Interviewer: The nanobody covers a largely helical surface, edged by loops, on a DUF4388 domain-containing protein from Nitrospirota.

The target sequence is: MAVLKVFADVLQDFHEKKKNGALYVSVAVASENLIRFYFRDGEIYHLSYGATADRECLDILDCYDLDKAVYFDGMKSAVASSTLPRTRDLISAIRRTGKNVFID

The starting nanobody is: QVQLVETGGGLVQAGGSLRLSCATSGFLGGIIKMGWYRQAPGKERELVASILRSGLIMYADSVKGRFTISRDNAKNTISLEMNSLKPDDTAVYYCNIRQGYFGGTDNWGQGTQVTVSS

Predicted structure:
């Protein structure tokens, strides 16, 4: 059963718990693609949304409401590294948006 | 200051088409998203279509395949071509520009009424 949570709190929890895996997040009103957050020891090392990746996904996170999130423990990206901001700074930026998500 | 003015709304029969236009003026720096939202009576304002500064276009599932968003940077306009209109598309349509990054400012026009009759 999915529970409504502040999205930044979900990311912060994954960061603090040093999660290894992928968080798949849907965009409200648009279902064709998912935002994929890839974590390694709690650090977000890759973002994707269809063919869009990493820093370009930050605009998606900024501009669109989210709906549901599902976590896949141990899932990795083929991409090993990225140009993303530090995970702490990314979570802080996302927190300013006030976004919520339904997560199991 | 940003000024947004919507035109092109009106009454149309189901199955018909309309083209909305949004004239933009004033300070246009720092735009990360341009788009169209709509609000039907008793409902919250919802995204219809948007273009990010990267060129990525997003459509709400309810309008995908029927609506097309476009921009003309030379004329500073944002357009929404609406085809195969349904009564459920009846709403006030608002042009939107988001300026500023994470926690930035949304700017809105006054809206234009679209009414789709059966």
């Amino acid at each position: 059963m999915a529970v409504l949570k502040v999205f930044a709190d979900v990311l912060q929890d994954f960061h603090e718990k040093k999660k290894n895996g992928a968080l798949y997040v849907s965009v409200a009103v648009a279902s064709e693609n998912l935002i994929r957050f890839y974590f390694r020891d709690g650090e977000i090392y890759h973002l994707s949304y269809g063919a869009t990746a990493d820093r370009e996904c930050l605009d998606i996170l900024d501009c669109y409401d989210l709906d549901k999130a599902v976590y896949f423990d141990g899932m990795k990206s083929a991409v090993a590294s990225s140009t993303l901001p530090r995970t702490r700074d990314l979570i802080s930026a996302i927190r300013r948006t006030g976004k919520n998500v339904f997560i199991d | 200051q940003v000024q947004l003015v919507e035109t092109g709304g009106g009454l149309v029969q189901a199955g018909g088409s309309l083209r909305l236009s949004c004239a933009t003026s004033g300070f246009l720096g720092g735009i990360i998203k341009m788009g169209w939202y709509r609000q039907a009576p008793g409902k919250e304002r919802e995204l219809v279509a948007s273009i990010l500064r990267s060129g990525l276009i997003m459509y709400a599932d309810s309008v995908k395949g029927r609506f097309t968003i476009s921009r003309d940077n030379a004329k500073n306009t944002i357009s929404l071509e609406m085809n195969s209109l349904k009564p459920d598309d009846t709403a006030v349509y608002y042009c939107n520009i988001r300026q500023g990054y994470f926690g930035g400012t949304d700017n809105w026009g006054q809206g234009t009424q679209v009414t789709v009759s059966s």

What does that surface offer?

Designer: One helical stretch presents acidic Asp59 and Asp62 beside nonpolar Leu58, Ile60 and Cys63, with Tyr64 just beyond. Another contributes Ala93, Ile94, Arg96 and Thr97, and a loop runs from Val29 to Glu32. Numbering is sequential along each chain, without an antibody scheme. All the structures and binding effects here are computed predictions, not measurements.

Interviewer: What happens with the binder swaps K33Y, Y101K and G103A?

Designer: Predicted affinity is higher, and this becomes the working design. In CDR1, Tyr33 lies against the target's Cys63 and Tyr64 as lysine did, and a ring may suit that uncharged patch better. In CDR3, Lys101 only grazes target Asp62, while Ala103 rests against target Arg96, which glycine hardly reached. Some contacts with the target's Val27, Ala30 and Ser31 disappear. No single swap can take the credit.

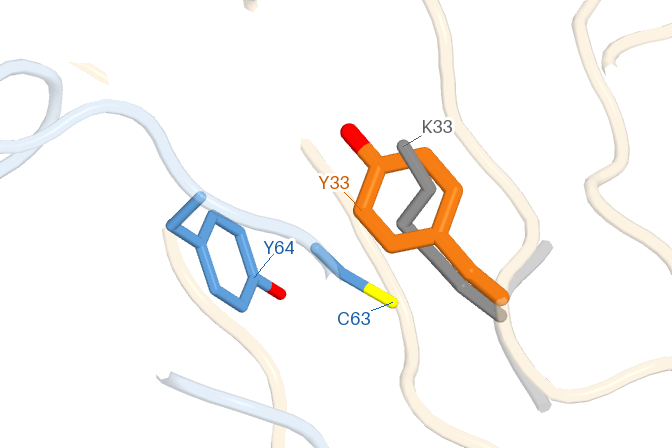
K33Y beside target Cys63 and Tyr64, with the old side chain gray, the new one orange and target residues blue. Each close-up shows one of several predicted models, with close polar atoms joined by dashes; the discussion ignores those that don't recur across predictions.

Interviewer: And Y33F on top of that?

Designer: Predicted affinity is higher again, so Phe33 joins the working design. The ring still meets the target's Cys63 and Tyr64, and binder Arg53 now also leans against target Asp59. The hydroxyl had no apparent hydrogen bond to the target, so removing it may spare the cost of burying a polar group.

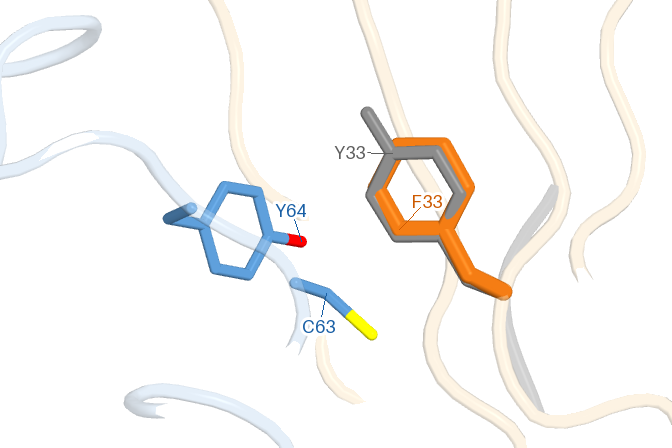
Y33F with target Cys63 and Tyr64.

Interviewer: How about F33L, R98Y and F102Y together?

Designer: Predicted affinity is much lower. In the working design's CDR3, Arg98 forms a salt bridge with target Asp62 and hydrogen-bonds to its backbone, while Phe102 nestles among the target's Leu58, Ala93, Ile94 and Thr97. This variant removes that charge, adds a hydroxyl in mostly nonpolar surroundings and loses the ring at 33. It has no reliable modelled arrangement, so the causes can't be separated.

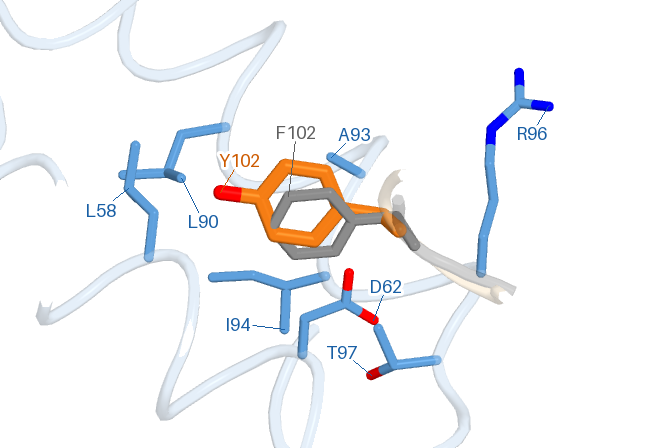
F102Y among target Leu58, Asp62, Leu90, Ala93, Ile94, Arg96 and Thr97.

Interviewer: What does Y59D do?

Designer: It leaves predicted affinity about the same, and the working design keeps tyrosine. Either residue at this CDR2 position only skims the target's Val29 and Ala30, which probably explains the tolerance. A new backbone hydrogen bond from binder Asp61 to target Val29 brings no clear benefit.

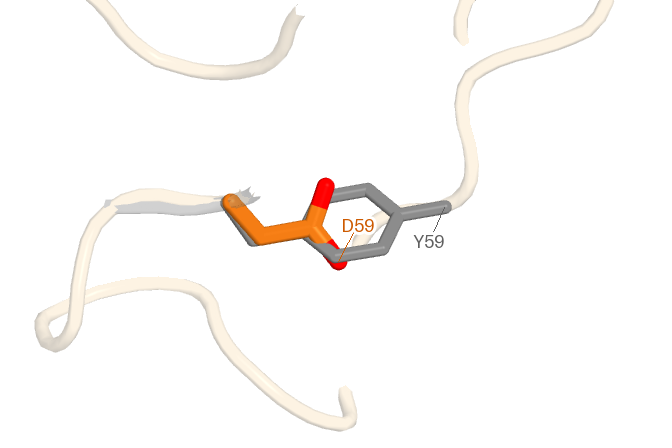
Y59D, with no target residue near enough to draw.

Interviewer: What about L52I, R53K and R98Y?

Designer: That combination gives far lower predicted affinity. In CDR2, Leu52 normally fits against the target's Asp59, Ile60, Cys63 and Tyr64, and Arg53 pairs with Asp59. The swaps there look conservative, though they alter branching and reach, while tyrosine at 98 cannot form a salt bridge. The variant's placement is too uncertain to say which matters.

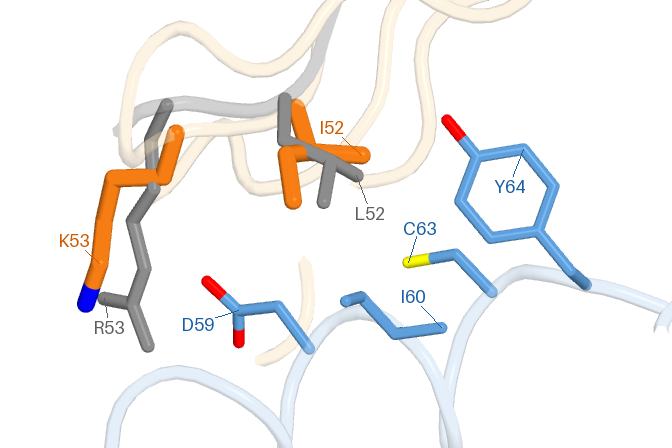
L52I and R53K overlaid on the earlier pose, with target Asp59, Ile60, Cys63 and Tyr64.

Interviewer: And R98G alone?

Designer: Predicted affinity is much lower with just that swap. Glycine has no side chain to reach either the carboxylate or the backbone of target Asp62, and no convincing complex emerges. The arginine appears to be an anchor, although glycine could also loosen CDR3.

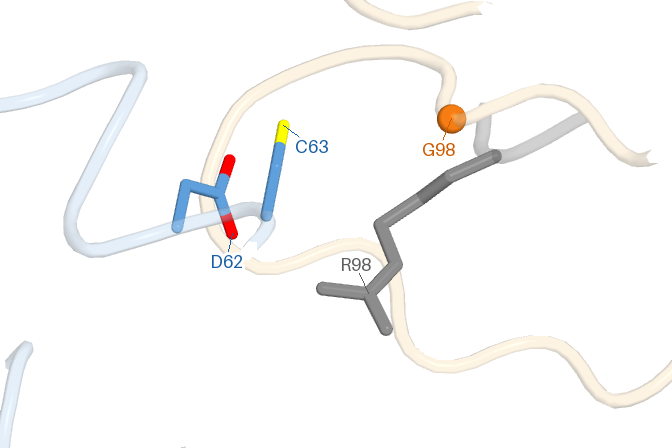
R98G with target Asp62 and Cys63.

Interviewer: How does a variant with I32L, L52R and F102A fare?

Designer: Its predicted affinity is far lower. The swaps reshape CDR1's Ile32, which touches target Cys63, put a long charged chain where Leu52 fitted, and cut the ring at 102 to a methyl group. Lost hydrophobic contact is a plausible cause, but there is no dependable structure to check.

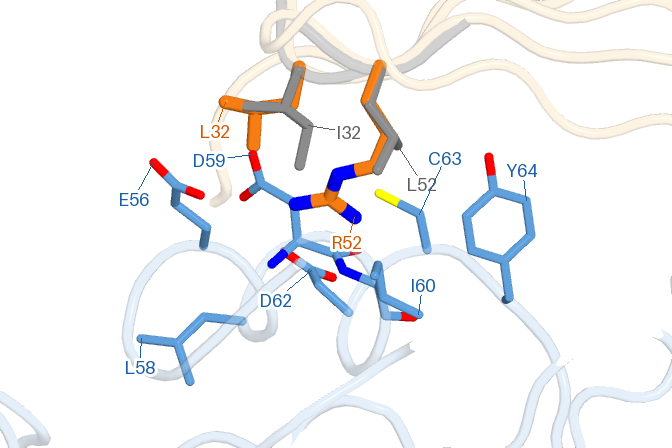
L52R and I32L overlaid on the earlier pose, near target Asp59, Ile60, Cys63 and Tyr64.

Interviewer: What comes of I32F, S50F and F102W?

Designer: Much lower predicted affinity. All three enlarge side chains already touching the target. Ser50 in CDR2 sits against target Tyr64 and hydrogen-bonds to it, which phenylalanine's side chain cannot do. Crowding or that missing bond could be responsible, but the binder can't be placed with confidence.

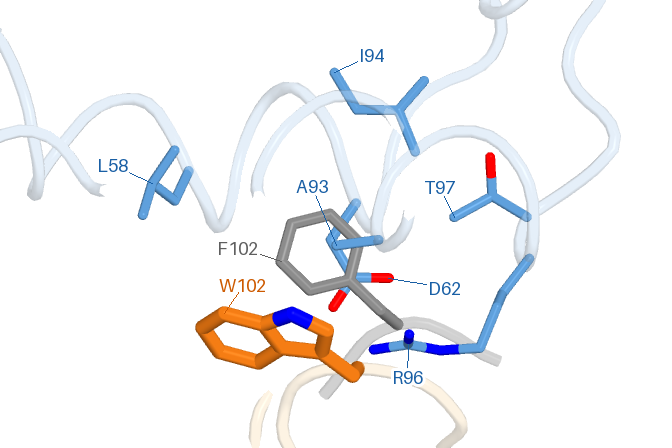
F102W overlaid on the earlier pose, near target Leu58, Asp62, Ala93, Ile94 and Thr97.

Interviewer: And F102G by itself?

Designer: Here predicted affinity is far lower. Phenylalanine spanned both helical stretches of the target and made a backbone hydrogen bond to Asp62, whereas glycine merely brushes Asp62. Binder Lys101 moves against that residue, but Arg98 loses its salt bridge and Ala103 leaves target Arg96. I infer that the ring both fills a hydrophobic pocket and steadies its neighbours.

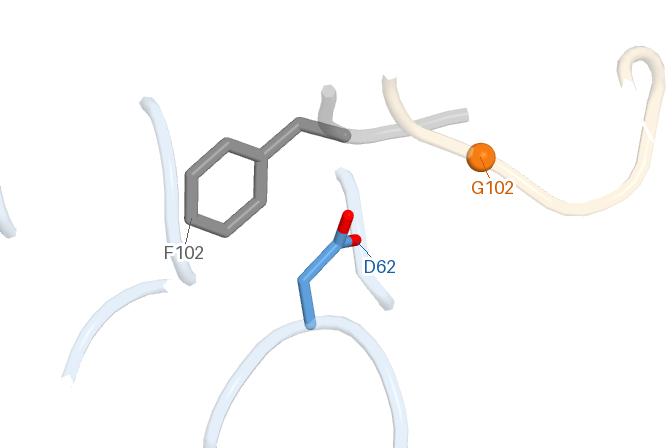
F102G with target Asp62, the old binder overlaid on the new pose.

Interviewer: What about L52N, M58W and F102N?

Designer: The variant has much lower predicted affinity. Two hydrophobic side chains become polar amides, which are costly to bury without partners. Flexible Met58 in CDR2, which lay against the target's Tyr49 and Tyr64, becomes a bulky ring. Any of these could contribute, and the modelled complex is too doubtful to tell.

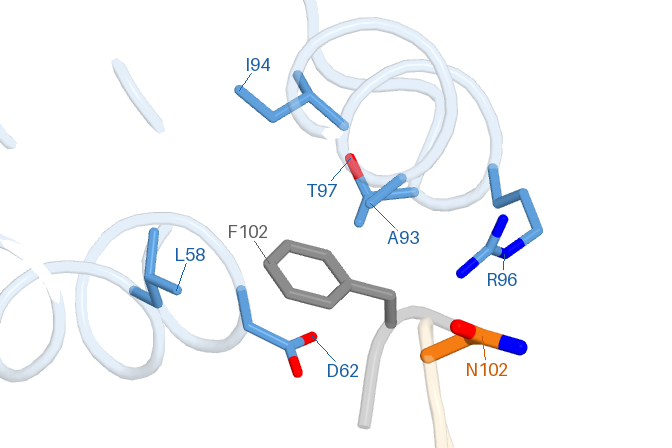
F102N overlaid on the earlier pose, near target Leu58, Asp62, Ala93, Ile94 and Thr97.

Interviewer: What does L52S do on its own?

Designer: Predicted affinity is far lower. Serine loses leucine's contact with target Ile60 and scarcely reaches Asp59, Cys63 and Tyr64. Binder Ile32 also lets go of Cys63, Phe102 leaves target Leu58, and Arg98 loses its salt bridge. New hydrogen bonds, from binder Ser54 to Asp59 and from Arg98 to the Cys63 backbone, don't compensate. Leucine's nonpolar bulk seems to seat the surrounding interface.

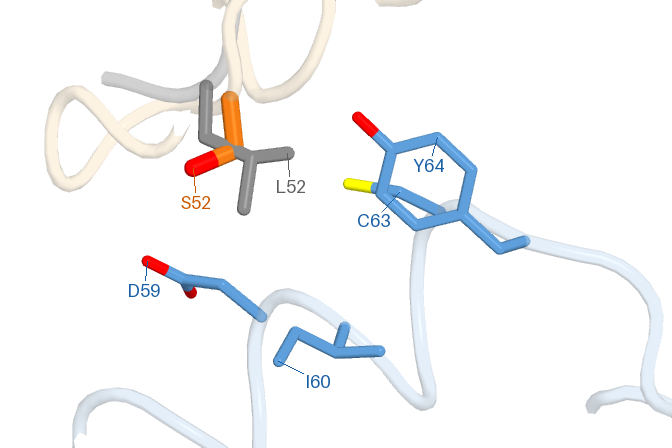
L52S with target Asp59, Ile60, Cys63 and Tyr64.

Interviewer: And F33P, K101Y and A103G?

Designer: Together they make predicted affinity much lower, with no trustworthy binding geometry. Proline removes the ring that met the target's Cys63 and Tyr64 and constrains the backbone, while glycine gives up the methyl that met target Arg96. Tyr101 and Gly103 were both in the starting design, so I suspect the proline, though it isn't isolated.

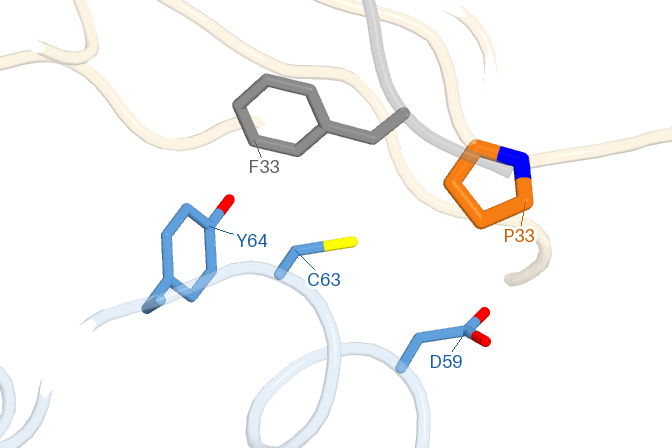
F33P with target Asp59, Cys63 and Tyr64.

Interviewer: How does R98A fare?

Designer: Predicted affinity is far lower. The binder adopts a different pose, with Ala98 against target Arg55 and the side-chain bonds to Asp62 gone. Alanine is less flexible than glycine, so this points toward the missing arginine side chain as the cause in both cases.

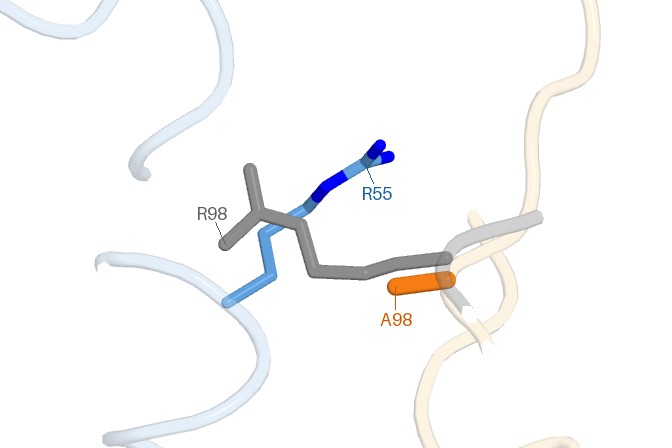
R98A with target Arg55, the old binder overlaid on the new pose.

Interviewer: What happens with S50Y, Y59F and F102Y?

Designer: Predicted affinity comes out much lower, and the binder's position is unresolved. A large ring replaces the small serine that bonded to target Tyr64, and a hydroxyl is added to the ring at 102. Either could be the trouble. Position 59 seems less likely, given its faint contact and tolerance of aspartate.

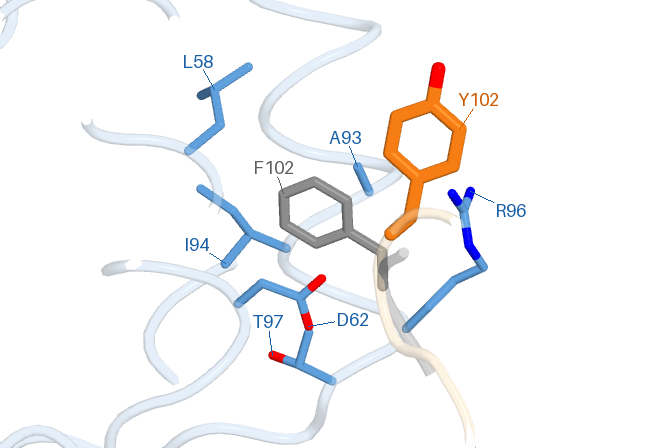
F102Y overlaid on the earlier pose, near target Leu58, Asp62, Ala93, Ile94 and Thr97.

Interviewer: And Y59F, K101R and F102W?

Designer: Predicted affinity is essentially unchanged, so the working design stays. Phe59 and Arg101 remain at the fringe. Trp102 keeps phenylalanine's contacts and backbone hydrogen bond and also reaches the target's Leu61 and Leu90, with no net gain for the variant. The pocket evidently has room for tryptophan, which suggests that I32F or S50F caused the loss when they accompanied it.

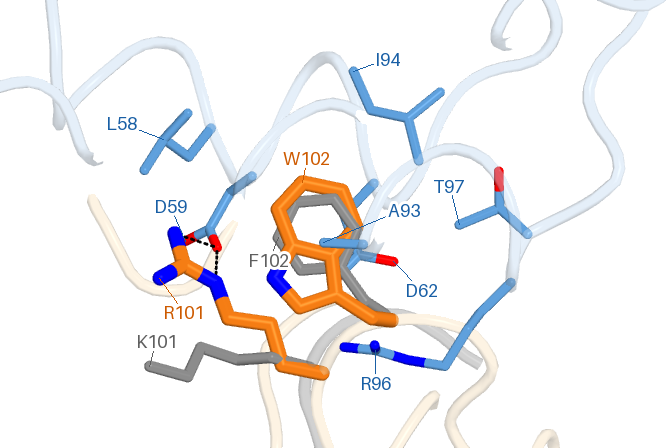
F102W and K101R near target Leu58, Asp59, Asp62, Ala93, Ile94 and Thr97.

Interviewer: What about R98D?

Designer: With that swap, predicted affinity is far lower. Aspartate would face like charge at target Asp62, and the binder takes another pose, where Asp98 forms a salt bridge with target Arg55. That new pair apparently cannot replace the original arrangement.

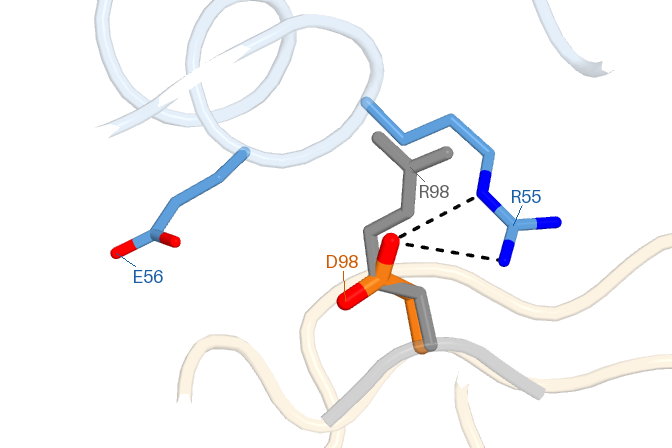
R98D with target Arg55 and Glu56, the old binder overlaid on the new pose.

Interviewer: And R53S?

Designer: Predicted affinity is lower, though by less than for the swaps at 98. Short, neutral serine loses the salt bridge to target Asp59 and hardly contacts it. Binder Lys101 pairs with Asp59 instead, which may soften the loss.

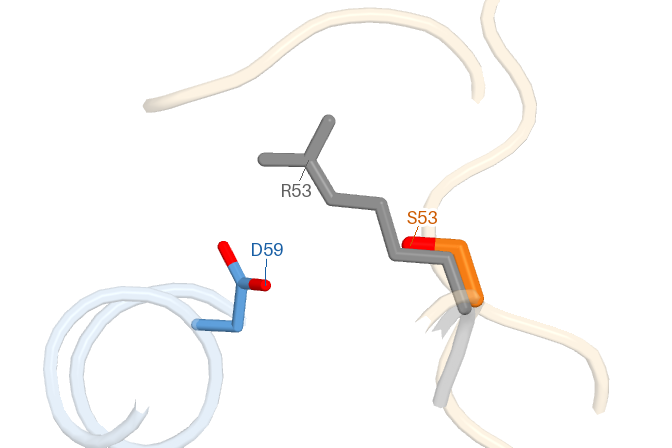
R53S with target Asp59.

Interviewer: Which design comes out best overall?

Designer: The working design, carrying K33F, Y101K and G103A relative to the start. Its predicted affinity is far higher than the starting nanobody's, and its interface is modelled with confidence.

Its sequence is: QVQLVETGGGLVQAGGSLRLSCATSGFLGGIIFMGWYRQAPGKERELVASILRSGLIMYADSVKGRFTISRDNAKNTISLEMNSLKPDDTAVYYCNIRQGKFAGTDNWGQGTQVTVSS

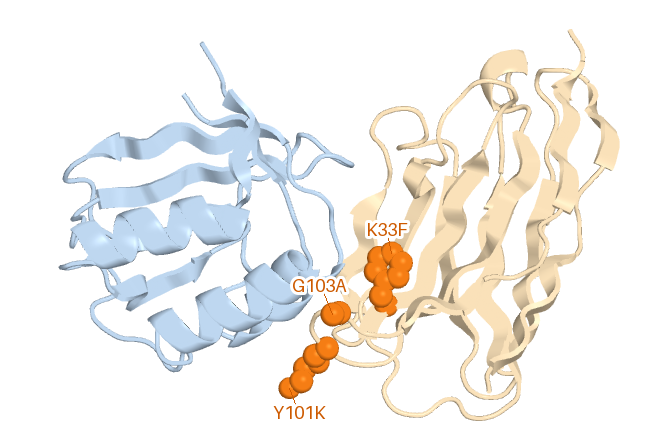
The final complex, with the target pale blue, the binder pale orange and side chains that differ from the start as orange spheres.

Interviewer: So what does this target want from a binder?

Designer: The predictions favor hydrophobic contacts flanked by positive charges. On the binder, that means phenylalanine at 33 and leucine at 52 against the target's Cys63 and Tyr64, and a large aromatic at 102 between the helical stretches, either phenylalanine or apparently tryptophan. Arginine at 98 pairs with target Asp62, and arginine at 53 makes a useful but smaller contribution at Asp59. Binder position 59 is permissive, and 101 seems to be.

They disfavor shrinking Leu52 or Phe102, and removing or reversing the charge at 98. Rings at 50 and proline at 33 also look risky, though they appear only in combinations. Extra contacts elsewhere don't make up for losing the central ones in these predictions.